Sequential mutations in an antibody Fv against a ribosomal subunit interface protein

The site on this target, the ribosomal subunit interface protein from Bacteriovoracaceae, posed a mixed chemical problem. Its helical surface set hydrophobic side chains among acidic and polar ones, a polar loop followed, and a neighbouring strand offered backbone groups that needed hydrogen-bonding partners. A binder had to bury the greasy patches without stranding the charges beside them. The binder was an antibody Fv, made of a heavy-chain domain (VH) and a light-chain domain (VL). All structures were modelled, and whether each change helped or hurt binding was computed, never tested in an experiment. Residues are numbered sequentially along each chain.

Target sequence: MNKTYASDMINDATLEIEKFAPKNSQLEIDVKEDPVGHFSTHIRLQTKYRTYFAKKEDMFLYKSFSKAIKAIKVQLEKKRAQHLHRHVSLKSIQT

Starting design, VH and VL: VH: EVKLEESGGGLVQPGGSMKLSCAASGFTFDNNFYNWVRQSPEKGLEWVAEIRGYGGMNAIYYAESVKERFTILRDDSKSSVYLQMNSLRAEDTGIYYCSRARRRGPRGRYYGLDVWGAGTTVTVSS VL: DIQMTQSPTSLSASVGETVTITCRTSENVGKYLTWYQQKQGKSPQVLVYNANNLFDGVPSRFSGSGSGTQYSLKINSLQPEDFGTYYCQHSGVLTWTFGGGTKLEIK

Predicted complex (target, then binder):
Amino acid sequence: MNKTYASDMINDATLEIEKFAPKNSQLEIDVKEDPVGHFSTHIRLQTKYRTYFAKKEDMFLYKSFSKAIKAIKVQLEKKRAQHLHRHVSLKSIQT
Amino acid sequence: EVKLEESGGGLVQPGGSMKLSCAASGFTFDNNFYNWVRQSPEKGLEWVAEIRGYGGMNAIYYAESVKERFTILRDDSKSSVYLQMNSLRAEDTGIYYCSRARRRGPRGRYYGLDVWGAGTTVTVSS
Amino acid sequence: DIQMTQSPTSLSASVGETVTITCRTSENVGKYLTWYQQKQGKSPQVLVYNANNLFDGVPSRFSGSGSGTQYSLKINSLQPEDFGTYYCQHSGVLTWTFGGGTKLEIK
Repeated sequence: MNKTYASDMINDATLEIEKFAPKNSQLEIDVKEDPVGHFSTHIRLQTKYRTYFAKKEDMFLYKSFSKAIKAIKVQLEKKRAQHLHRHVSLKSIQT
Repeated sequence: EVKLEESGGGLVQPGGSMKLSCAASGFTFDNNFYNWVRQSPEKGLEWVAEIRGYGGMNAIYYAESVKERFTILRDDSKSSVYLQMNSLRAEDTGIYYCSRARRRGPRGRYYGLDVWGAGTTVTVSS
Repeated sequence: DIQMTQSPTSLSASVGETVTITCRTSENVGKYLTWYQQKQGKSPQVLVYNANNLFDGVPSRFSGSGSGTQYSLKINSLQPEDFGTYYCQHSGVLTWTFGGGTKLEIK
């Protein structure tokens, strides 16, 4: 694995996650290559309310990154939708 | 004056805990990358941890030798960086430097660790 | 982790001489190679970044070169203030590694 290319991809992934991560989040990204040449990208995103994890594998480094970023984004969107649904339901009961 | 000033070092027993502080002054703190680097006669300079500031988010990285035992933290309101060290071992003994790297954009230039403090000494001994 | 091998481990030279310190990496690190100088009792200071760019205020007698897995720091016309220890460093994926250092003693 070209270490400079991977370092640049980690920086780019961080900038991408910054676009949707909640304020005051803590991000950790780890990339590993197994003996057969497959890549694994691990993302830990600690927010005020919970910590989100993604681990995605691919034979292409850029795909392991994009899959892991998407998995974090989907998890955040799902929790925001659950919160909105609960809030709307509570408001409807009060009226 | 651009400055990083470490504090909090001292003598600690194996298995103990210690928290180092690094106060920054003379420059804008927010979007820089901050590092802890330690030095011992046996190992020379050894990178320990980095916290990268990206406005409202931080990215954090650790050396494998300290992962799960050390936690790097920052407090932008105090322009400070911290290193919480738990389960300390004799091999953690050394001078701990706080250092800065400027934030880089996509594929941006890397200038190295361009500001260093004077260091604080940690001794892990029974 | 990337292995960083500096040579020589120590070196003595006279004022006015030209010296070269090398850093060999176990993997290609591209331009993400930095040289530091540490004087006795002081913290390290950056000399050269991105393999061959002098940091601001560094005398032009210092130069960096190399690519791939082999890098060099050259000091022309050695001065008394140049003694100390020199370290190479790479920016890796998630970890950064320093070389073991080269101690430069001036006769």

In the starting model, CDR-H2 of VH ran beside target strand residues S25 to L27, while Y54 in the same loop reached helix residues N11, T14, L15 and E18. In CDR-H3, VH R103 paired with target E18 and VH R104 with target D8. The VL made a smaller contact around target K3, T4, D8 and I10. Each mutant below was compared with the incumbent, the best design so far.

The mutation VH N58→T changed a CDR-H2 residue whose backbone was hydrogen-bonded to the backbones of target S25 and L27. The mutant scored above the starting design and became the incumbent. T58 kept both backbone pairings, and VH K67 gained a salt bridge with target D30. Threonine, branched close to the backbone, generally favours extended strands, which may have steadied this segment.

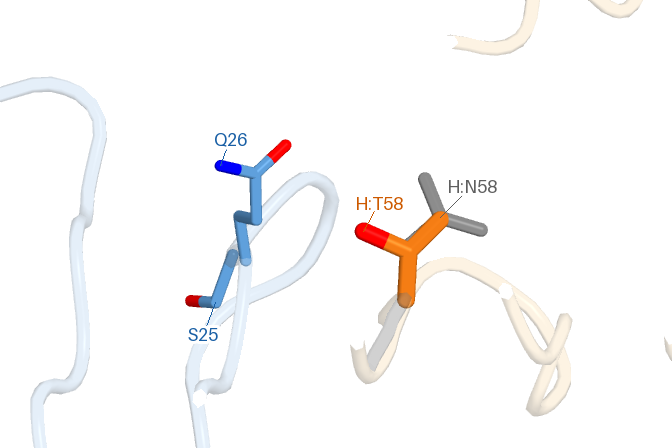
Close-up of VH N58→T, with the old side chain in gray, the new one in orange and target residues S25 and Q26 in blue. Throughout, dashed lines are the polar contacts of just the one model drawn; the text goes by what most predictions agree on, which may be fewer bonds.

VH R52→P altered another CDR-H2 residue, one that made only slight contact with target I10 and N11. Predicted binding was far weaker, and the incumbent stayed. The model gave no reliable placement for P52, so its contacts could not be read. Proline restricts the backbone and carries no charge, and a disturbed loop is a plausible cause.

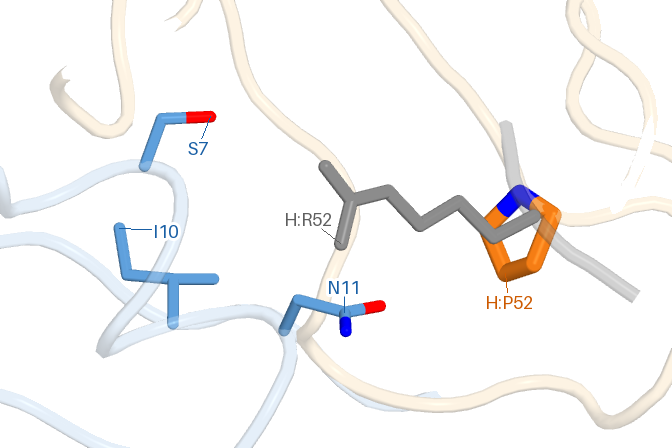
Close-up of VH R52→P, laid onto the earlier design's pose, with target residues S7, I10 and N11.

In VH G56→F, a glycine with no side chain gave way to a large aromatic residue. G56 had paired through its backbone with target N24, in the loop before the strand. The mutant ranked lower than the incumbent and was set aside. F56 kept the backbone pairing and lay against target K23, so the listed contacts do not explain the loss. One possibility is that the bulky, nonpolar ring suited this polar loop poorly.

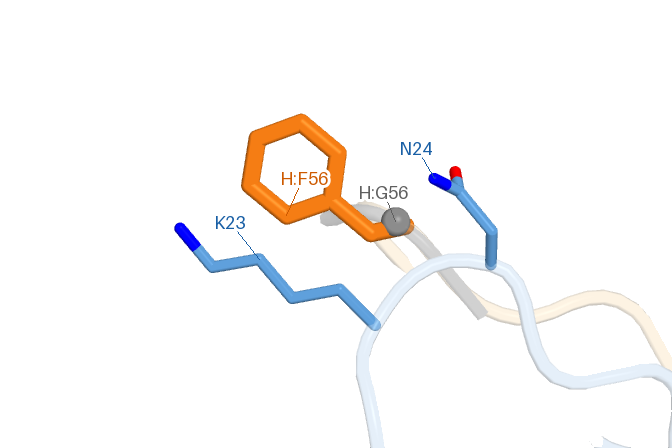
Close-up of VH G56→F, with target residues K23 and N24.

VH F33→L exchanged an aromatic CDR-H1 residue that grazed target N11. It came out behind in the prediction, and the incumbent was retained. The position of L33 was not modelled with confidence. Leucine is smaller and lacks the flat ring, so it may have filled the space less well.

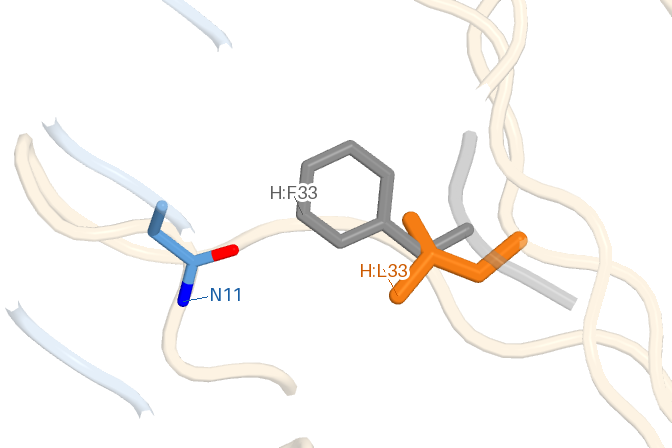
Close-up of VH F33→L, with target residue N11.

On the light chain, VL L94→P replaced a CDR-L3 leucine that rested against target I10. Predicted affinity was about level with the incumbent's, and the mutation was not kept. P94 touched I10 only lightly. VH R104 gained a hydrogen bond to target S7, VL N28 a backbone pairing with K3, and VL Y32 a contact with S7. Against that, VH Y54 lost its hydrogen bond to N11, and VH Y61 lost its contact with I10 and its hydrogen bond to T14. These gains and losses may simply have offset one another.

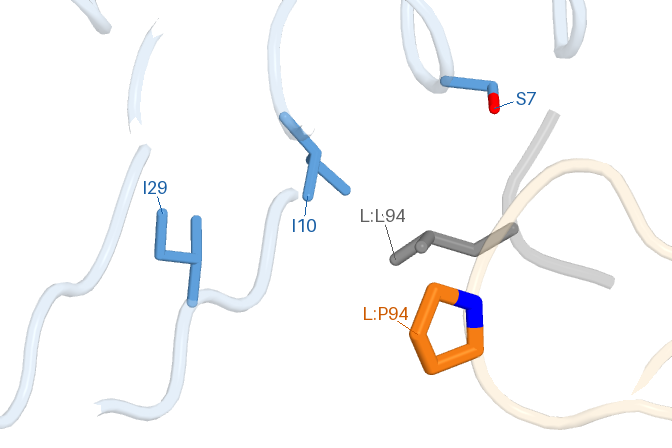
Close-up of VL L94→P, with target residues S7, I10 and I29.

A triple mutant combined VH Y54→T, VH G56→N and VL G30→F. Y54 had hydrogen-bonded to target N11 and covered T14, L15 and E18; G56 had paired with the backbone of N24; VL G30, in CDR-L1, had no steady contact with the target. The combination scored below the incumbent and was dropped. None of the three new residues was placed with confidence, and the result cannot be assigned to any one of them. Losing the tyrosine ring may have contributed.

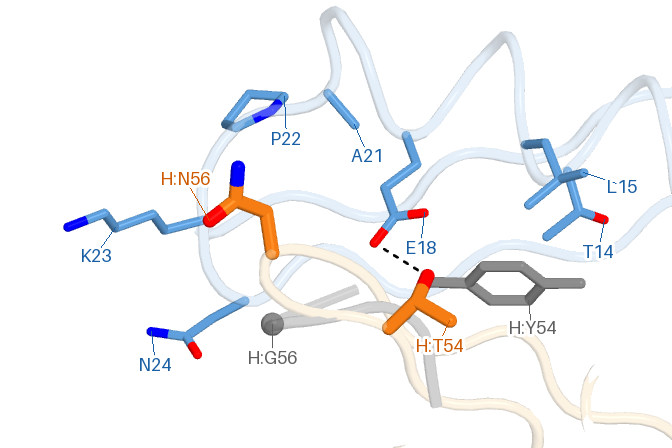
Close-up of VH G56→N and VH Y54→T, with target residues T14, L15, E18, A21, P22, K23 and N24.

VH Y54→R changed that tyrosine alone, putting a long, positively charged chain where the ring had covered T14, L15 and E18 and bonded to N11. Predicted binding was far weaker, and the incumbent remained. R54 had no dependable position in the model. A positive charge near E18 might have looked attractive, but it apparently did not make up for the lost aromatic surface.

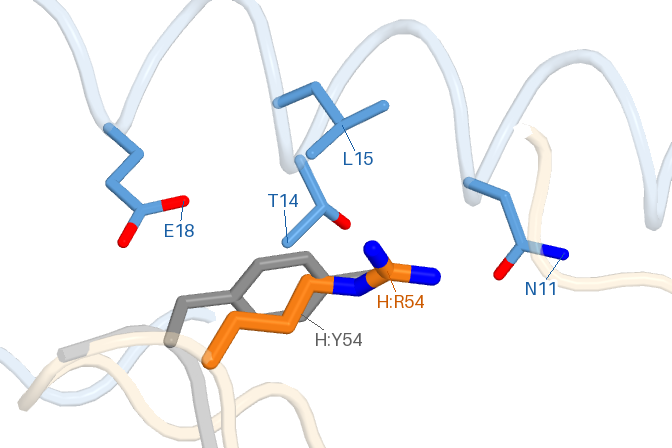
Close-up of VH Y54→R, with target residues N11, T14, L15 and E18.

VL E27→D shortened an acidic CDR-L1 side chain that, in the incumbent, only brushed target M1. The mutant ranked level with the incumbent, which was kept. D27 lightly touched target K3, while VH Y61 lost its hydrogen bond to T14. The charge was unchanged and the contact slight in both versions, which fits the small effect.

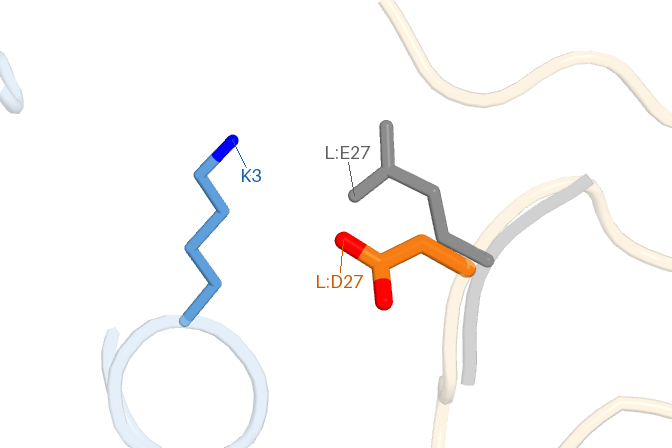
Close-up of VL E27→D, with the old binder laid onto the new pose and target residue K3.

VH A59→R replaced a small CDR-H2 residue that sat against target L27 on the strand. It fell far behind in the prediction and was rejected. The model could not settle where R59 went. A long, charged side chain was probably a poor substitute for a small one beside a hydrophobic leucine.

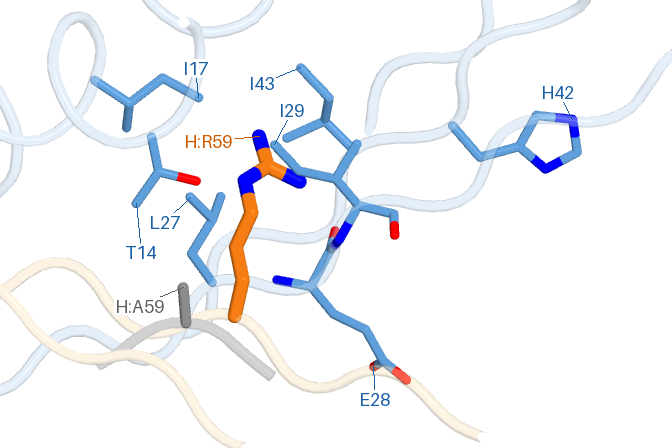
Close-up of VH A59→R, laid onto the earlier design's pose, with target residues T14, I17, L27, E28, I29, H42 and I43.

Another triple mutant joined VH G56→K, VH M57→L and VH R107→G. G56 had paired with the N24 backbone, M57 had covered T14, I17, E18, S25 and L27, and R107 in CDR-H3 had made no steady contact. This mutant came out ahead in the prediction and became the incumbent. The K56 side chain lay against E18 and K23 and hydrogen-bonded to the backbones of E18, K19 and A21, while its own backbone bonded to E18 and paired with N24 and S25. L57 covered the same residues as M57, and the G107 backbone bonded to D12. VH Y54 lost its contact with E18, and VH Y61 lost I10 and T14. Lysine's positive charge suited acidic E18, but the three mutations could not be credited separately.

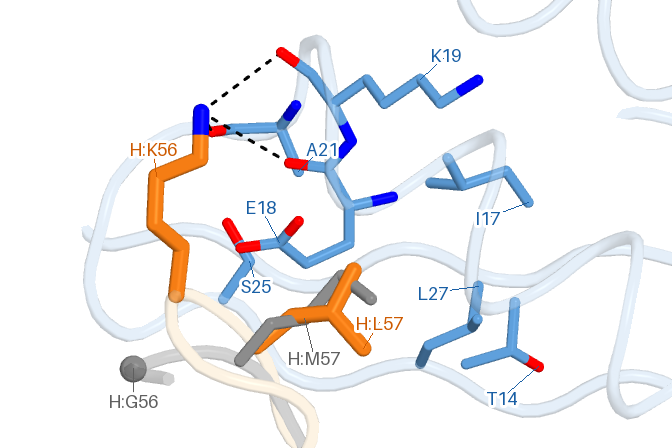
Close-up of VH M57→L and VH G56→K, with target residues T14, I17, E18, K19, A21, S25 and L27.

VL G92→V gave a side chain to a CDR-L3 glycine that had only brushed target S7. Predicted affinity was higher, and the mutation was carried forward. V92 rested against T4 and paired through its backbone with S7. VL N28 also reached T4, and VH Y61 gained contact with E28 and a side-chain hydrogen bond to the backbone of I29. VL E27 lost its contact with K3, and VL V29 its backbone bond to T4. The modest hydrophobic surface of valine may have helped fill this edge.

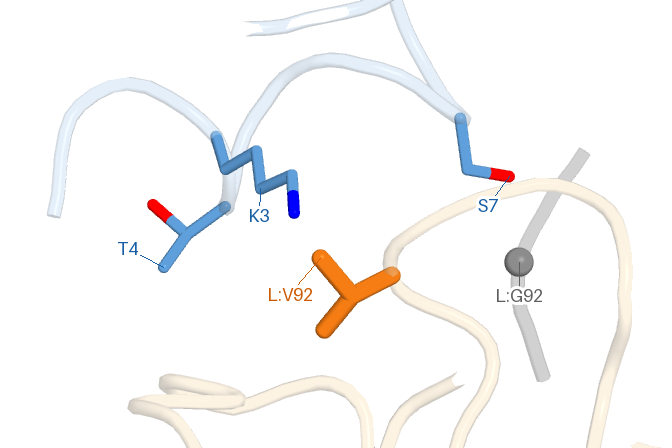
Close-up of VL G92→V, with the old binder laid onto the new pose and target residues K3, T4 and S7.

VH K56→G removed the lysine side chain, with its contacts to E18 and K23 and its hydrogen bonds to the backbones of E18 and A21. The mutant ranked far lower, and the incumbent kept K56. G56 still paired with the backbones of N24 and S25, but its backbone bond to E18 was gone; VH R104 also lost contact with N11, and VL L94 with I10. The strand pairing survived, so the loss more likely reflects the missing lysine chain and its charge.

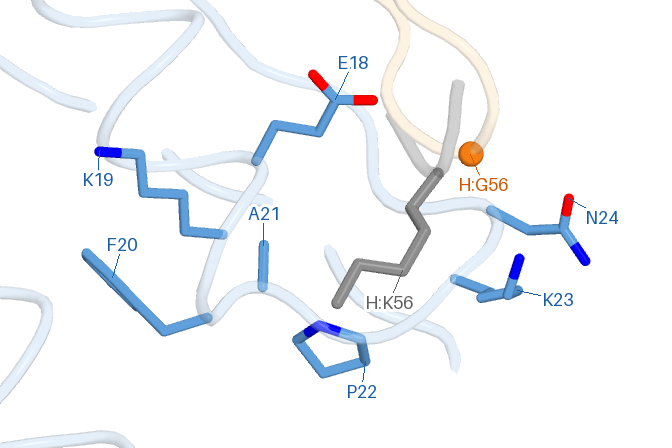
Close-up of VH K56→G, with target residues E18, K19, F20, A21, P22, K23 and N24.

VH L57→Y enlarged the CDR-H2 residue that now covered target I17, E18, S25 and L27. Predicted binding was far weaker, and the incumbent stood. Y57 could not be placed with confidence. The space between helix and strand was probably too small for a tyrosine ring.

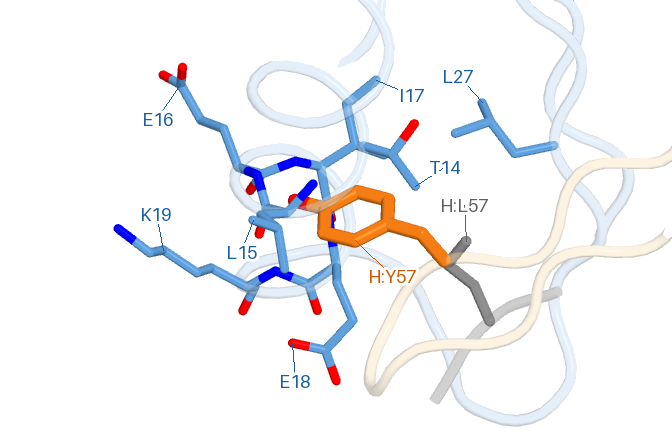
Close-up of VH L57→Y, laid onto the earlier design's pose, with target residues T14, L15, E16, I17, E18, K19 and L27.

VH L57→V trimmed the same side chain instead. This mutant scored above the incumbent and replaced it. V57 touched fewer residues, only E18 and L27, while VH Y54 gained contact with N11. Contact number therefore does not explain the gain; valine's compact shape and its preference for extended backbone may.

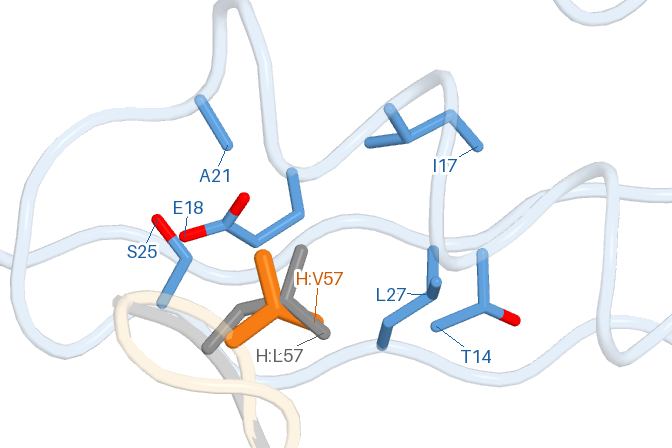
Close-up of VH L57→V, with target residues T14, I17, E18, A21, S25 and L27.

VH G55→F put an aromatic ring at a CDR-H2 glycine that only grazed target E18. It ranked below the incumbent and was not retained. The backbones of F55 and V57 both gained hydrogen bonds to E18, and VH Y61 regained I10. However, Y61 lost E28 and its bond to the I29 backbone, and Y54 lost its contact with N11. The bulk of phenylalanine may have shifted the loop away from those contacts.

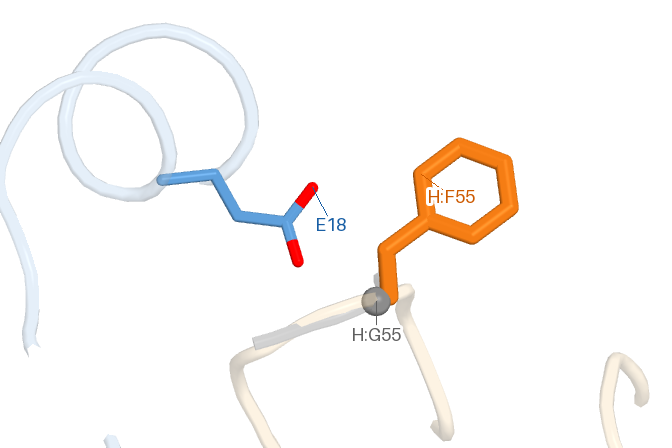
Close-up of VH G55→F, with target residue E18.

The final triple mutant brought together VH G55→N, VH P106→Y and VL V29→S. G55 had grazed E18, P106 in CDR-H3 had covered L15, and VL V29 had lightly touched T4. Predicted affinity matched the incumbent's, and none of the mutations was adopted. The N55 backbone bonded to E18, Y106 still covered L15, and S29 still touched T4 lightly. VH R52 gained a hydrogen bond to N11, but Y54 lost its own bond and contact there. Such an exchange fits a neutral result, though the separate effects remain unknown.

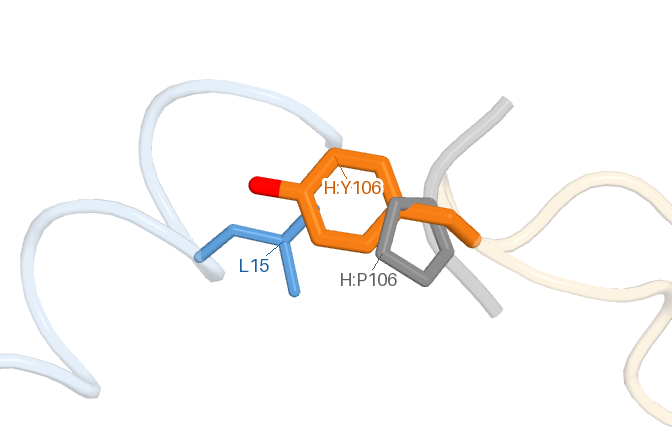
Close-up of VH P106→Y, with the old binder laid onto the new pose and target residue L15.

The best design was therefore the incumbent carrying VH K56, V57, T58 and G107 and VL V92, and its predicted binding was far stronger than that of the starting design.

Final design, VH and VL: VH: EVKLEESGGGLVQPGGSMKLSCAASGFTFDNNFYNWVRQSPEKGLEWVAEIRGYGKVTAIYYAESVKERFTILRDDSKSSVYLQMNSLRAEDTGIYYCSRARRRGPGGRYYGLDVWGAGTTVTVSS VL: DIQMTQSPTSLSASVGETVTITCRTSENVGKYLTWYQQKQGKSPQVLVYNANNLFDGVPSRFSGSGSGTQYSLKINSLQPEDFGTYYCQHSVVLTWTFGGGTKLEIK

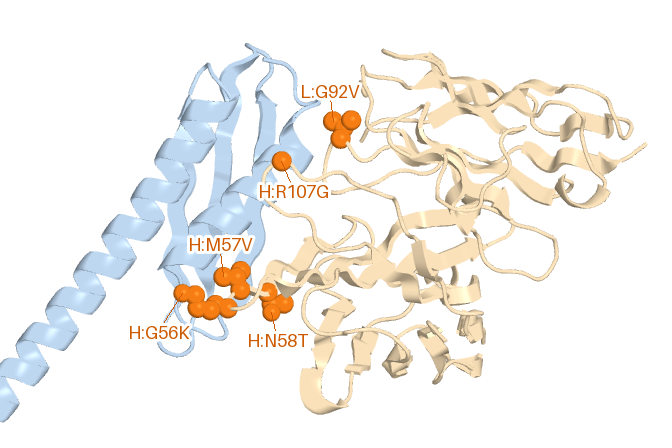
The whole final complex, with the target in pale blue, the binder in pale orange and the side chains that differ from the start as orange spheres.

The predictions favored a binder built around CDR-H2. Position 54 of VH called for tyrosine, whose ring covered T14 and L15; arginine there was strongly disfavored. Position 56 wanted a lysine to meet E18, since glycine was far worse once the neighbouring changes were in place and phenylalanine had lost ground earlier. Position 57 needed a compact hydrophobic residue, with valine preferred to leucine and tyrosine too large. Threonine at 58 suited the stretch paired with S25 and L27, and 59 was best left small and uncharged. Proline at 52 and phenylalanine at 55 were both to be avoided, as was losing the aromatic ring at 33. In CDR-H3 of the final model, R104 paired with D8 and P106 covered L15, although no mutant tested R104, and the value of G107 remained tied to the changes made with it. On VL, valine at 92 was favored beside T4 and S7, while modest changes at 27 and 94 made little difference.